# Varying a minibinder against a DUF4325 domain-containing protein

The target is a DUF4325 domain-containing protein from Bacteria candidate phyla.

Target sequence: MTIYIVKFGSVLTSRQAGKEAYAAFLPTMKTAAPDEEVLVDFDGISSFSPSWGDEFLTPLQNMFGDRLTLKNVSNPSVALTIATLGRINGIEFKTS

Starting binder: SKEVRRVVGQVLGYLAIVAATGSAEARKKAEELANKLVDLVFSSEREKELHHTLIELYSEIIANAKSKAERKEIVAIMALQVIHMAKRYEASQ

In silico complex, binder last:
């Protein structure tokens, strides 16, 4: 399963918007097979904040663990948000 | 807010010194003042914790930059983040 996060917009900065995006995605997420790999693709993202990511990536990582991989993360705000969430939660997100 | 604007100016001033010189002292002062700005503009403890962590990562990346060009790039991104936080706060007032 591949999540194109740009479907939620290219500027992902508000906590509330992140919460709404996670809730909207949750039904699709529940269709993943038990061993299915989940990819989040950051292509097209201009800005990505820790507040938005905390409502979306944090619970997604808790659900999928090592089955979650983040793709196309070279944008500085994306990279820094991923690093921030990793540090505060004591995890290292898999990236490709 | 007069205090938010003053602190933003101070952070940007020290960041300009960091961009030009790589001064560790200026970097530490910019980090301290950026953390003060976080405490002024966010009321939630989770938001403060997230943004303190972000500021720490900026400071570490600047300190470990391999060239003046890399340092200046990351300083510019940090400056934009500082301005963004202040703008979002002022819009919410």
């Amino acid at each position: 399963m591949t999540i194109y996060i740009v479907k939620f917009g290219s500027v992902l900065t508000s906590r509330q918007a992140g919460k709404e995006a996670y809730a909207a995605f949750l039904p699709t997420m529940k269709t993943a097979a038990p061993d299915e790999e989940v990819l989040v693709d950051f292509d097209g993202i201009s800005s990505f904040s820790p507040s938005w990511g905390d409502e979306f990536l944090t619970p997604l990582q808790n659900m999928f663990g090592d089955r979650l991989t983040l793709k196309n993360v070279s944008n500085p705000s994306v990279a820094l948000t991923i690093a921030t969430l990793g540090r505060i939660n004591g995890i290292e997100f898999k990236t490709s | 807010s007069k205090e938010v604007r003053r602190v933003v100016g101070q952070v940007l001033g020290y960041l300009a010194i960091v961009a030009a010189t790589g001064s560790a002292e200026a970097r530490k002062k910019a980090e301290e003042l950026a953390n003060k700005l976080v405490d002024l503009v966010f009321s939630s403890e989770r938001e403060k914790e997230l943004h303190h962590t972000l500021i720490e990562l900026y400071s570490e990346i600047i300190a470990n930059a391999k060239s003046k060009a890399e340092r200046k790039e990351i300083v510019a991104i940090m400056a934009l983040q500082v301005i963004h936080m202040a703008k979002r706060y002022e819009a919410s007032q």

Every structure and binding effect described here is predicted by computer rather than measured.

## K28E/E49L

What does K28E/E49L do to the starting design?

The pair is computed to be neutral, so the start remains the parent, the best design so far. Binder position 28 has no steady target contact either way, while L49 rests against target I88 as the glutamate does.

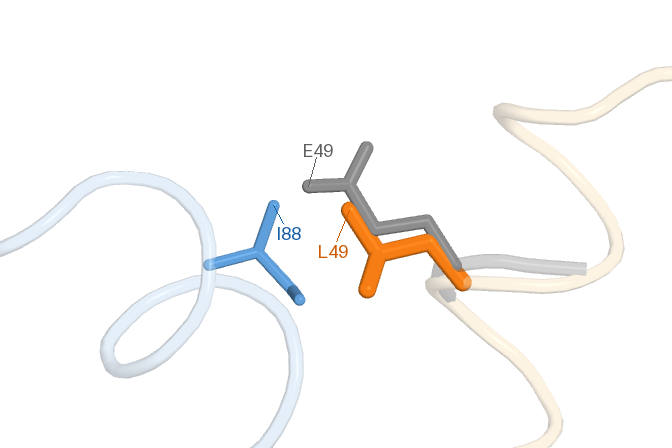
E49L beside target I88, with the old side chain gray, the new one orange and the target blue. The close-ups each come from a single predicted structure, whose polar contacts are dashed; the text follows the consensus of the predictions, so the two can differ.

## E47I/L50F

How do isoleucine at 47 and phenylalanine at 50 fare?

They are strongly disfavored by the calculation. In the parent's third helix, E47 forms a salt bridge with target R15 and a hydrogen bond to S51, while L50 nestles against target P50, D54 and I88. The variant cannot be placed reliably, so lost polar bonds and crowding by the ring are only possible causes.

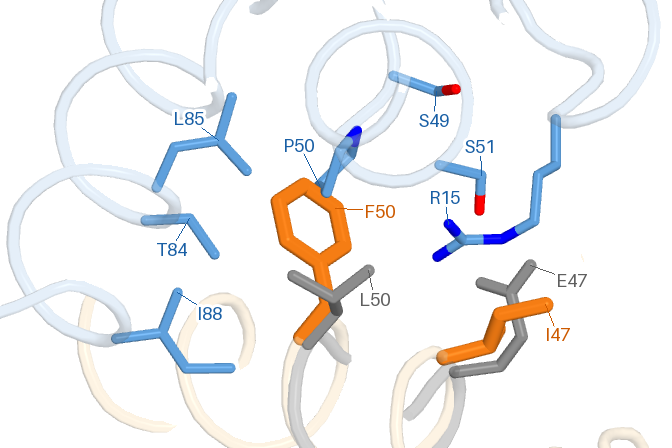
E47I/L50F laid onto the parent's pose, near target R15, P50, S51 and I88.

## E47L/L50K

What about leucine and lysine at the same positions?

This variant is far less likely to bind, by the model, and has no trustworthy binding geometry. Leucine cannot pair with target R15, and lysine brings a charge into a largely nonpolar contact. Either could be responsible.

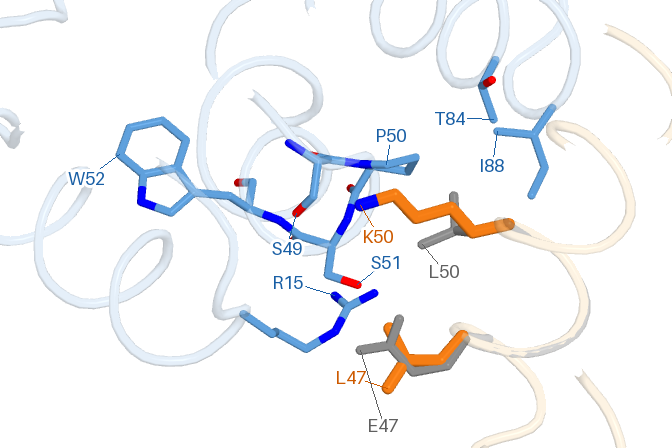
E47L/L50K laid onto the parent's pose, near target R15, P50, S51 and I88.

## E47D/R88N

What follows from shortening two side chains with E47D/R88N?

The change is computed to be highly favorable and becomes the parent. D47 keeps the bonds to target R15 and S51. In the fourth helix, R88 only grazes target T13 and S14, whereas N88 hydrogen-bonds to the side chain and backbone of T13 and lies against S14. The compact amide plausibly fits this loop better, although the mutations are not tested separately. Elsewhere, binder H51, T53 and L54 gain packing, while E56 and E60 lose their salt bridges to target R87.

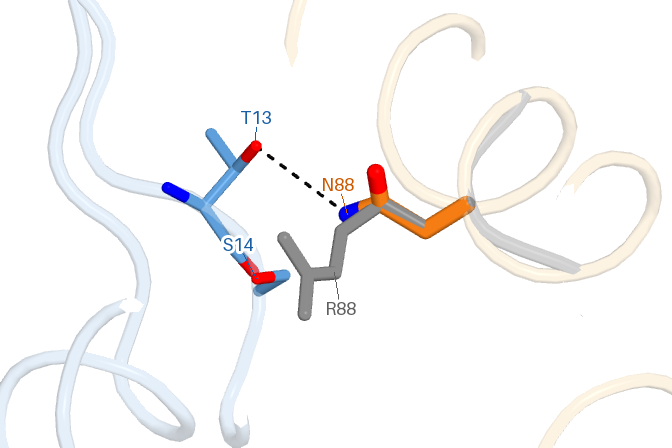
R88N beside target T13 and S14, with the old binder laid onto the new pose.

## Q81F/N88D

How does the fourth helix respond to Q81F/N88D?

The calculation disfavors it. F81 trades glutamine's hydrogen bonds to target S77 and the F48 backbone for packing against S49 and P50. Binder D88 still bonds to target T13 but loses its backbone and S14, perhaps because aspartate lacks the amide's hydrogen-bond donor. The cost could come from either site.

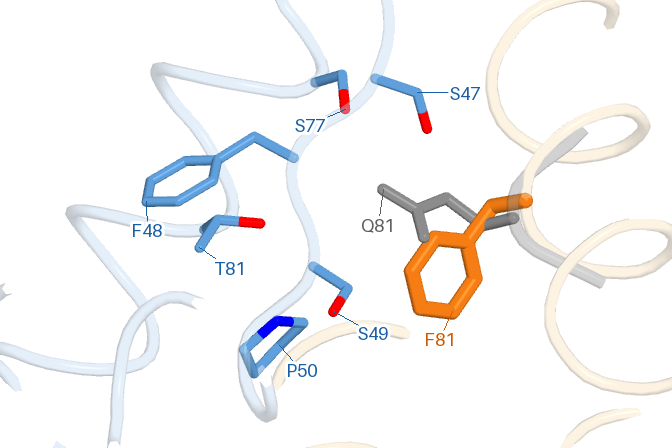
Q81F among target F48, S49, P50 and S77.

## R46M/I77V

Where does R46M/I77V leave the design?

It is much less likely to bind, by the model. Despite sitting near the like charge of target R15, binder R46 makes a salt bridge to target D54 and a hydrogen bond to N89; methionine holds no lasting contact. Binder V77 leaves target P76 and S77 and merely brushes T84 and R87. Both ends of the interface appear to loosen.

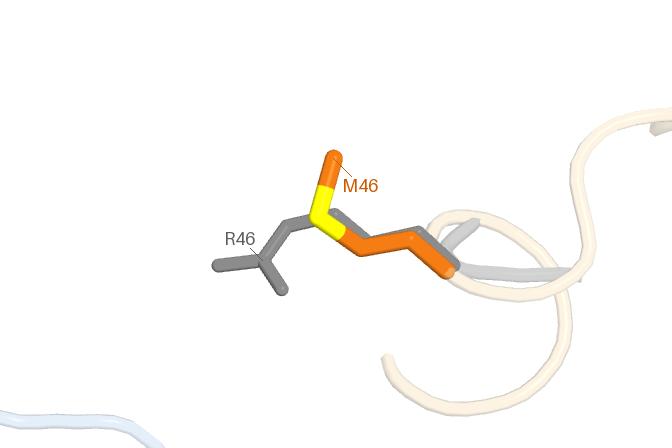
R46M, with the parent laid onto the variant's pose.

## L54K/I77E

What happens when L54K/I77E introduces two charges?

The result is computed to be very unfavorable, with no dependable pose. In the parent, L54 covers target P50 and L80, and I77 meets target P76 and S77. Burying charged groups against these uncharged surfaces probably strips them of water with little in return.

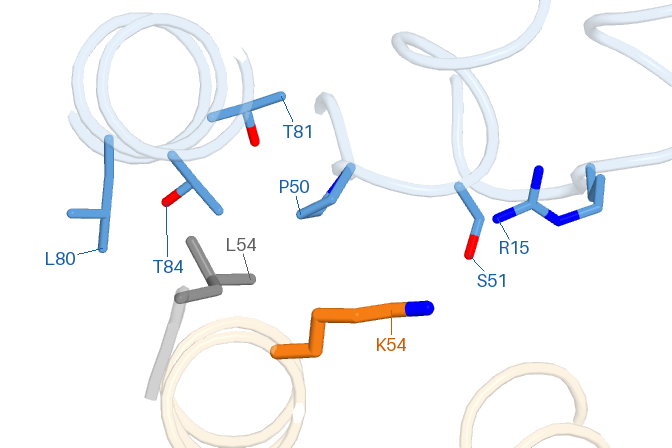
L54K near target P50, L80 and T84.

## F42N/H51Q

Does it matter if binder F42 and H51 become asparagine and glutamine?

Yes, the pair is heavily disfavored by the calculation. The parent's H51 sits against target P50 and S51, and its loop residue F42 skims S51. Neither replacement keeps a steady contact, and the binder shifts, losing packing at target P76 and S77. One or both rings may help set its orientation.

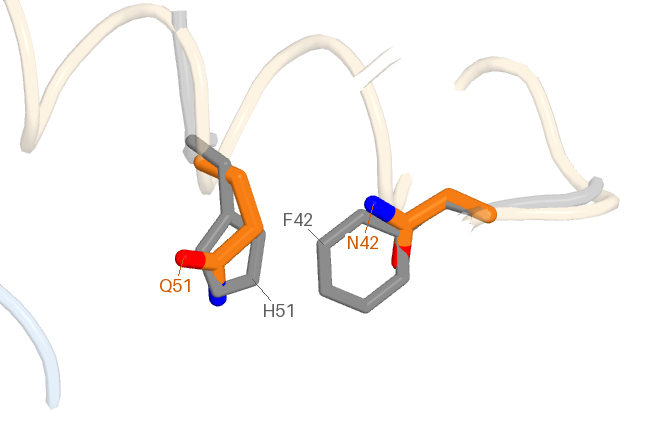
F42N/H51Q, with the parent laid onto the variant's pose.

## L50F/Q81M

How does L50F/Q81M compare with the parent?

By the model, binding is far less likely, and no reliable complex emerges. Methionine cannot reproduce the hydrogen bonds of binder Q81, but a second setback involving F50 suggests limited room between target P50 and I88.

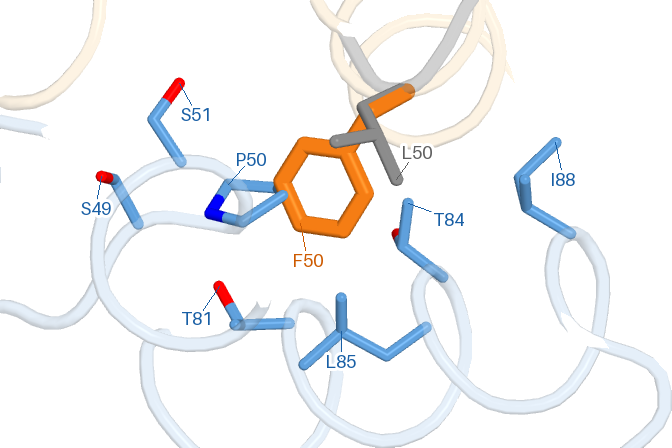
L50F laid onto the parent's pose, among target P50, T84, L85 and I88.

## R46Y/L50F

And if R46Y accompanies L50F instead?

This too is computed to be strongly unfavorable, leaving the binder's placement uncertain. Tyrosine lacks the charge that pairs binder R46 with target D54, which may compound any crowding from F50.

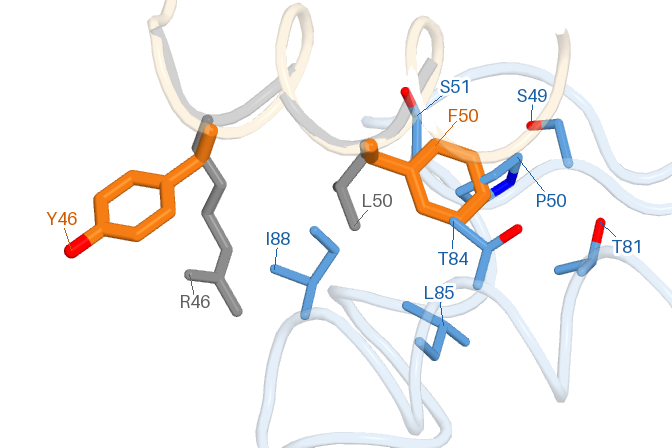
R46Y/L50F laid onto the parent's pose, near target P50, T84 and I88.

## E49L/I77S

What comes of combining E49L with I77S?

The combination is favored by the calculation and is carried forward as the parent. Binder S77 stays against target P76 and adds a hydrogen bond to the backbone of the target's own S77, though binder I74 loses its packing on P76. L49 retains the contact with target I88. Since E49L is part of a neutral pair in the first step, the serine's new bond is the likelier explanation, but it is not isolated.

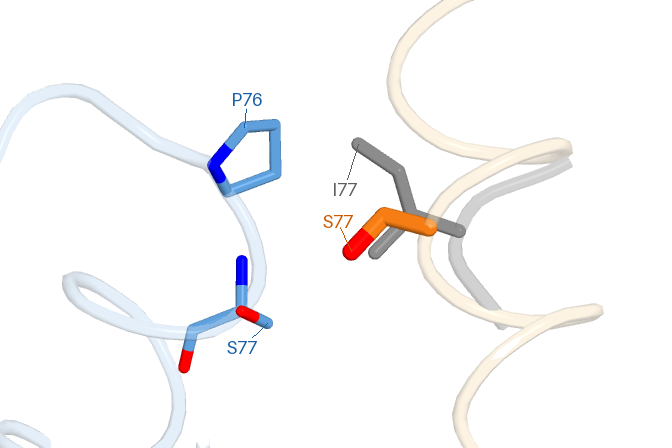
Binder I77S beside target P76 and S77.

## L49W/L57E

What is the effect of L49W/L57E?

Binding is about as likely as before, by the model, and the parent stays. W49 leans on target I88 just as leucine does. Binder L57 contacts target A83 and T84, whereas E57 gives up A83, hydrogen-bonds to T84 and forms a salt bridge with R87. The polar gains may simply offset the lost nonpolar contact.

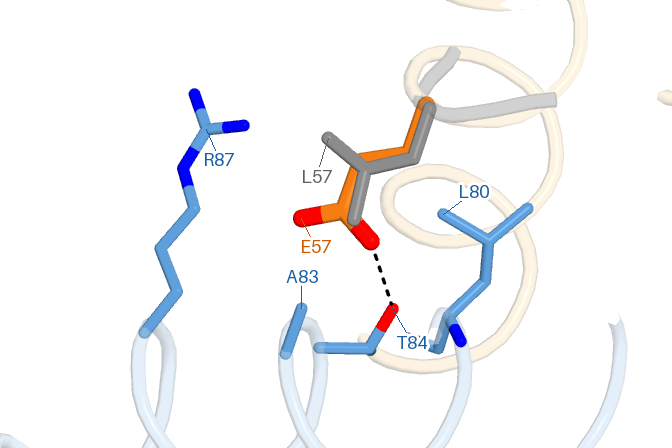
L57E with target L80, A83, T84 and R87.

## T53V/L54F

How does the third helix take T53V/L54F?

The calculation shows no real preference, so neither mutation is kept. V53 adds target R87 to its contacts with T84 and I88, and binder F54 reaches beyond target P50 and L80 to S49 and T81. A ring seems to fit here, though the contacts do not explain why wider packing brings no gain.

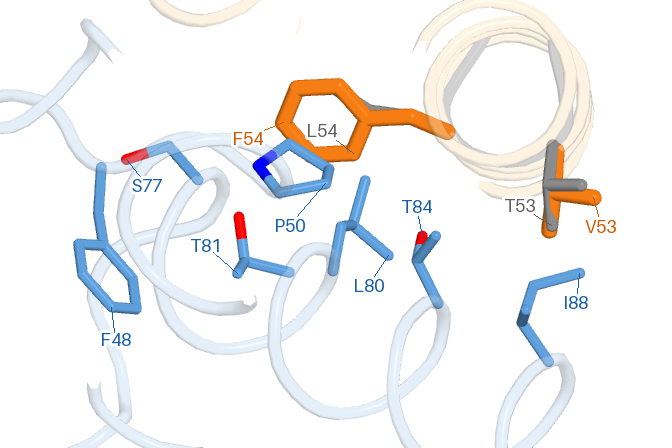
T53V/L54F against target P50, L80, T81, T84 and I88.

## D47E/L80Q

What if glutamate returns at 47, alongside binder L80Q?

The change is computed to make little difference and is set aside. E47 preserves the bonds to target R15 and S51 and also lies along R15, while binder H51 loses touch with target P50. Binder position 80 only grazes target S46 and S47 in either form. Either acid appears to serve at 47, which hints that N88 drives the earlier gain.

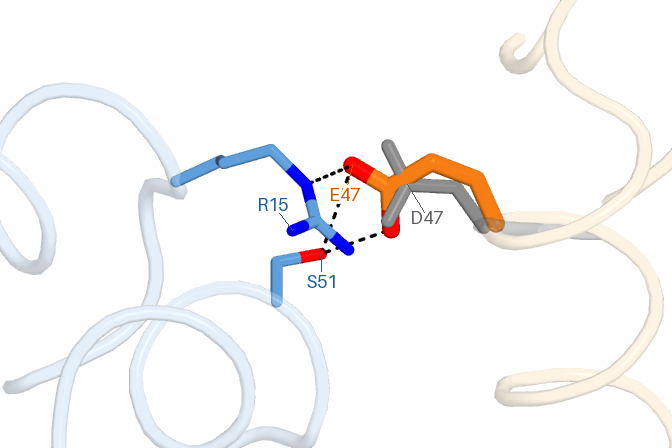
D47E with target R15 and S51.

## Q81I/H84E

Does Q81I/H84E shift the balance?

No, it is neither favored nor disfavored by the calculation. I81 gives up the hydrogen bond to the target's F48 backbone but touches S49 and S77. Binder E84 keeps histidine's packing against target V11 and T13 and adds a hydrogen bond to T13, possibly compensating. The parent is retained.

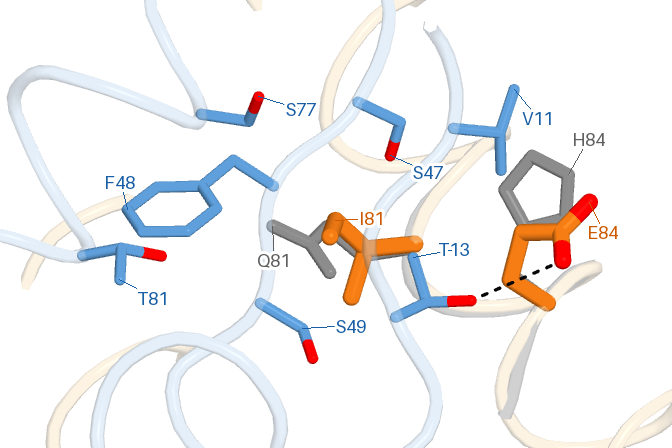
Q81I/H84E near target V11, T13, F48 and S49.

## E73R/Q81M

How does a charge reversal, E73R, fare together with Q81M?

The pair is computed to be roughly neutral and is not adopted. R73 has a lighter contact with target P76 than glutamate does, and M81 stays against target S49 without the F48 backbone bond. Tolerance of methionine here points toward F50 as the problem in L50F/Q81M.

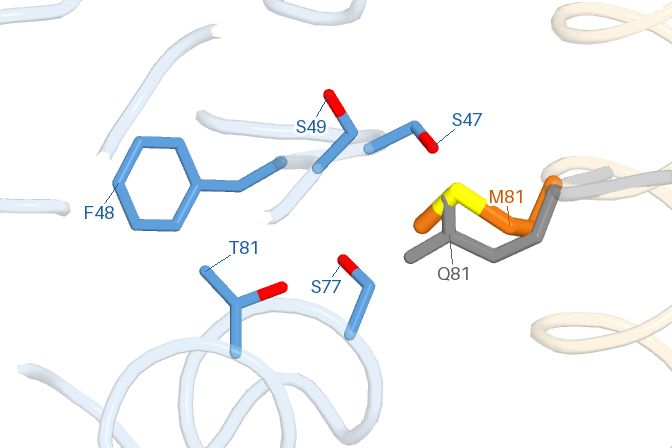
Q81M beside target S47, F48 and S49.

## D47E/I61A

What does D47E do when paired with I61A?

By the model, this variant is about as likely to bind as the parent, which remains. E47 again holds target R15 and S51. Binder I61 is only marginally in contact with target L80, and the smaller alanine settles against it, suggesting that bulk is unnecessary there.

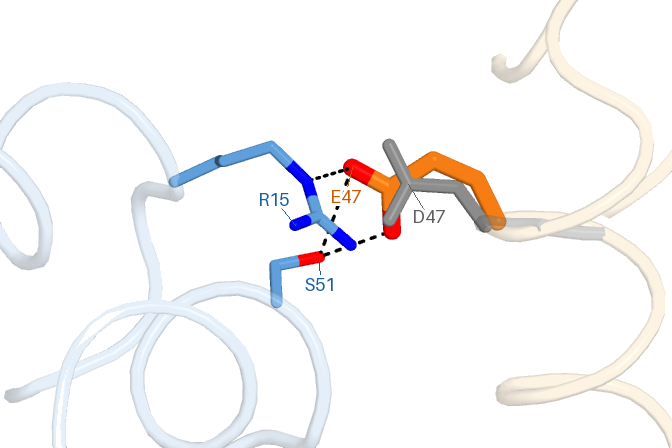
D47E next to target R15 and S51.

## L50F/Q81R

What results from L50F with arginine at 81?

The calculation disfavors it sharply, and no credible pose is found. The parent's L50 packing and its Q81 bond to target F48 are both at stake. Arginine may contribute, but F50 has now fared badly with four different partners.

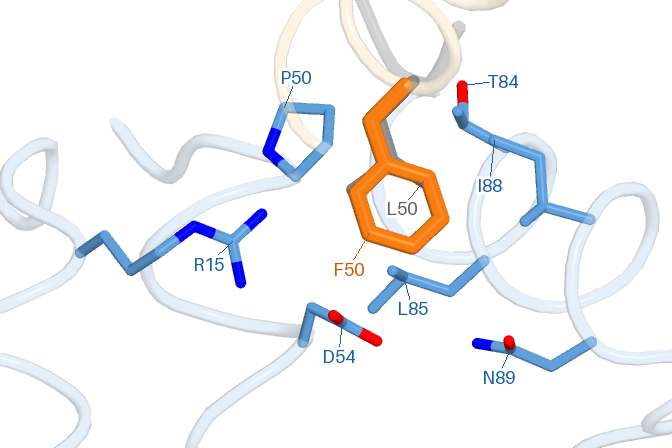
L50F surrounded by target P50, D54, T84 and I88.

## I74V/S77N

How does the binder respond to I74V/S77N?

The effect is computed to be negligible, so the parent stands. V74, like isoleucine, scarcely reaches target P76. Binder N77 keeps serine's contacts, adds packing against target S77 and hydrogen-bonds to target N75. Either small polar residue seems adequate.

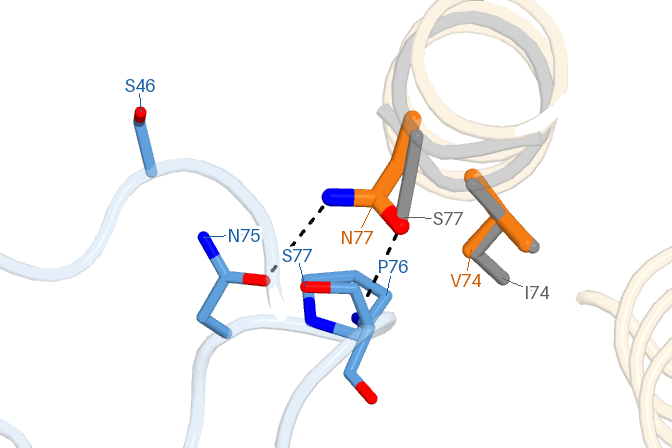
I74V/S77N beside target N75, P76 and S77.

## E47D/E49L/I77S/R88N

The best design overall carries these four mutations. By the model, it is far more likely to bind than the start, and its interface is predicted with confidence.

Final sequence: SKEVRRVVGQVLGYLAIVAATGSAEARKKAEELANKLVDLVFSSERDKLLHHTLIELYSEIIANAKSKAERKEIVASMALQVIHMAKNYEASQ

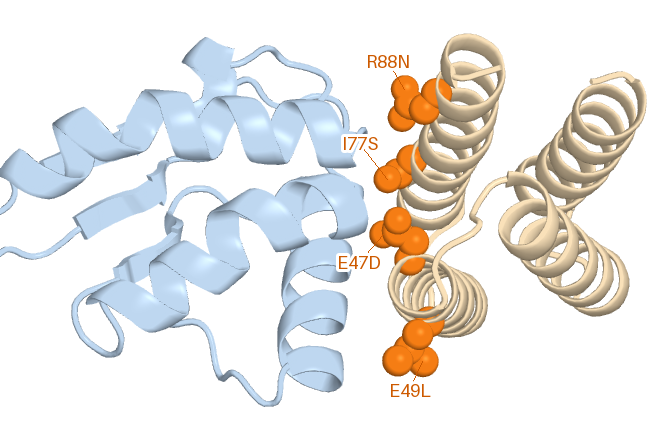
The final complex, with the target pale blue, the binder pale orange and the side chains that differ from the start as orange spheres.

What does this target want from a binder?

On the binder's third helix, the predictions favor arginine at 46 for target D54 and N89, either acid at 47 for target R15 and S51, and leucine at 50 between target P50 and I88. Histidine at 51 and a hydrophobic residue at 54 complete the cover over target P50. On the fourth helix, they favor compact, neutral hydrogen-bonding groups: asparagine at 88 for target T13, and serine or asparagine at 77 for the target's S77 backbone.

Binder positions 49, 53, 57, 61 and 84 are more permissive, and 81 accepts isoleucine or methionine. Because the mutations come in pairs, individual blame is inferred, but the predictions argue most consistently against phenylalanine at 50. They also discourage charges at 50, 54 or 77, uncharged replacements at 46 or 47, and the pairs F42N/H51Q and Q81F/N88D.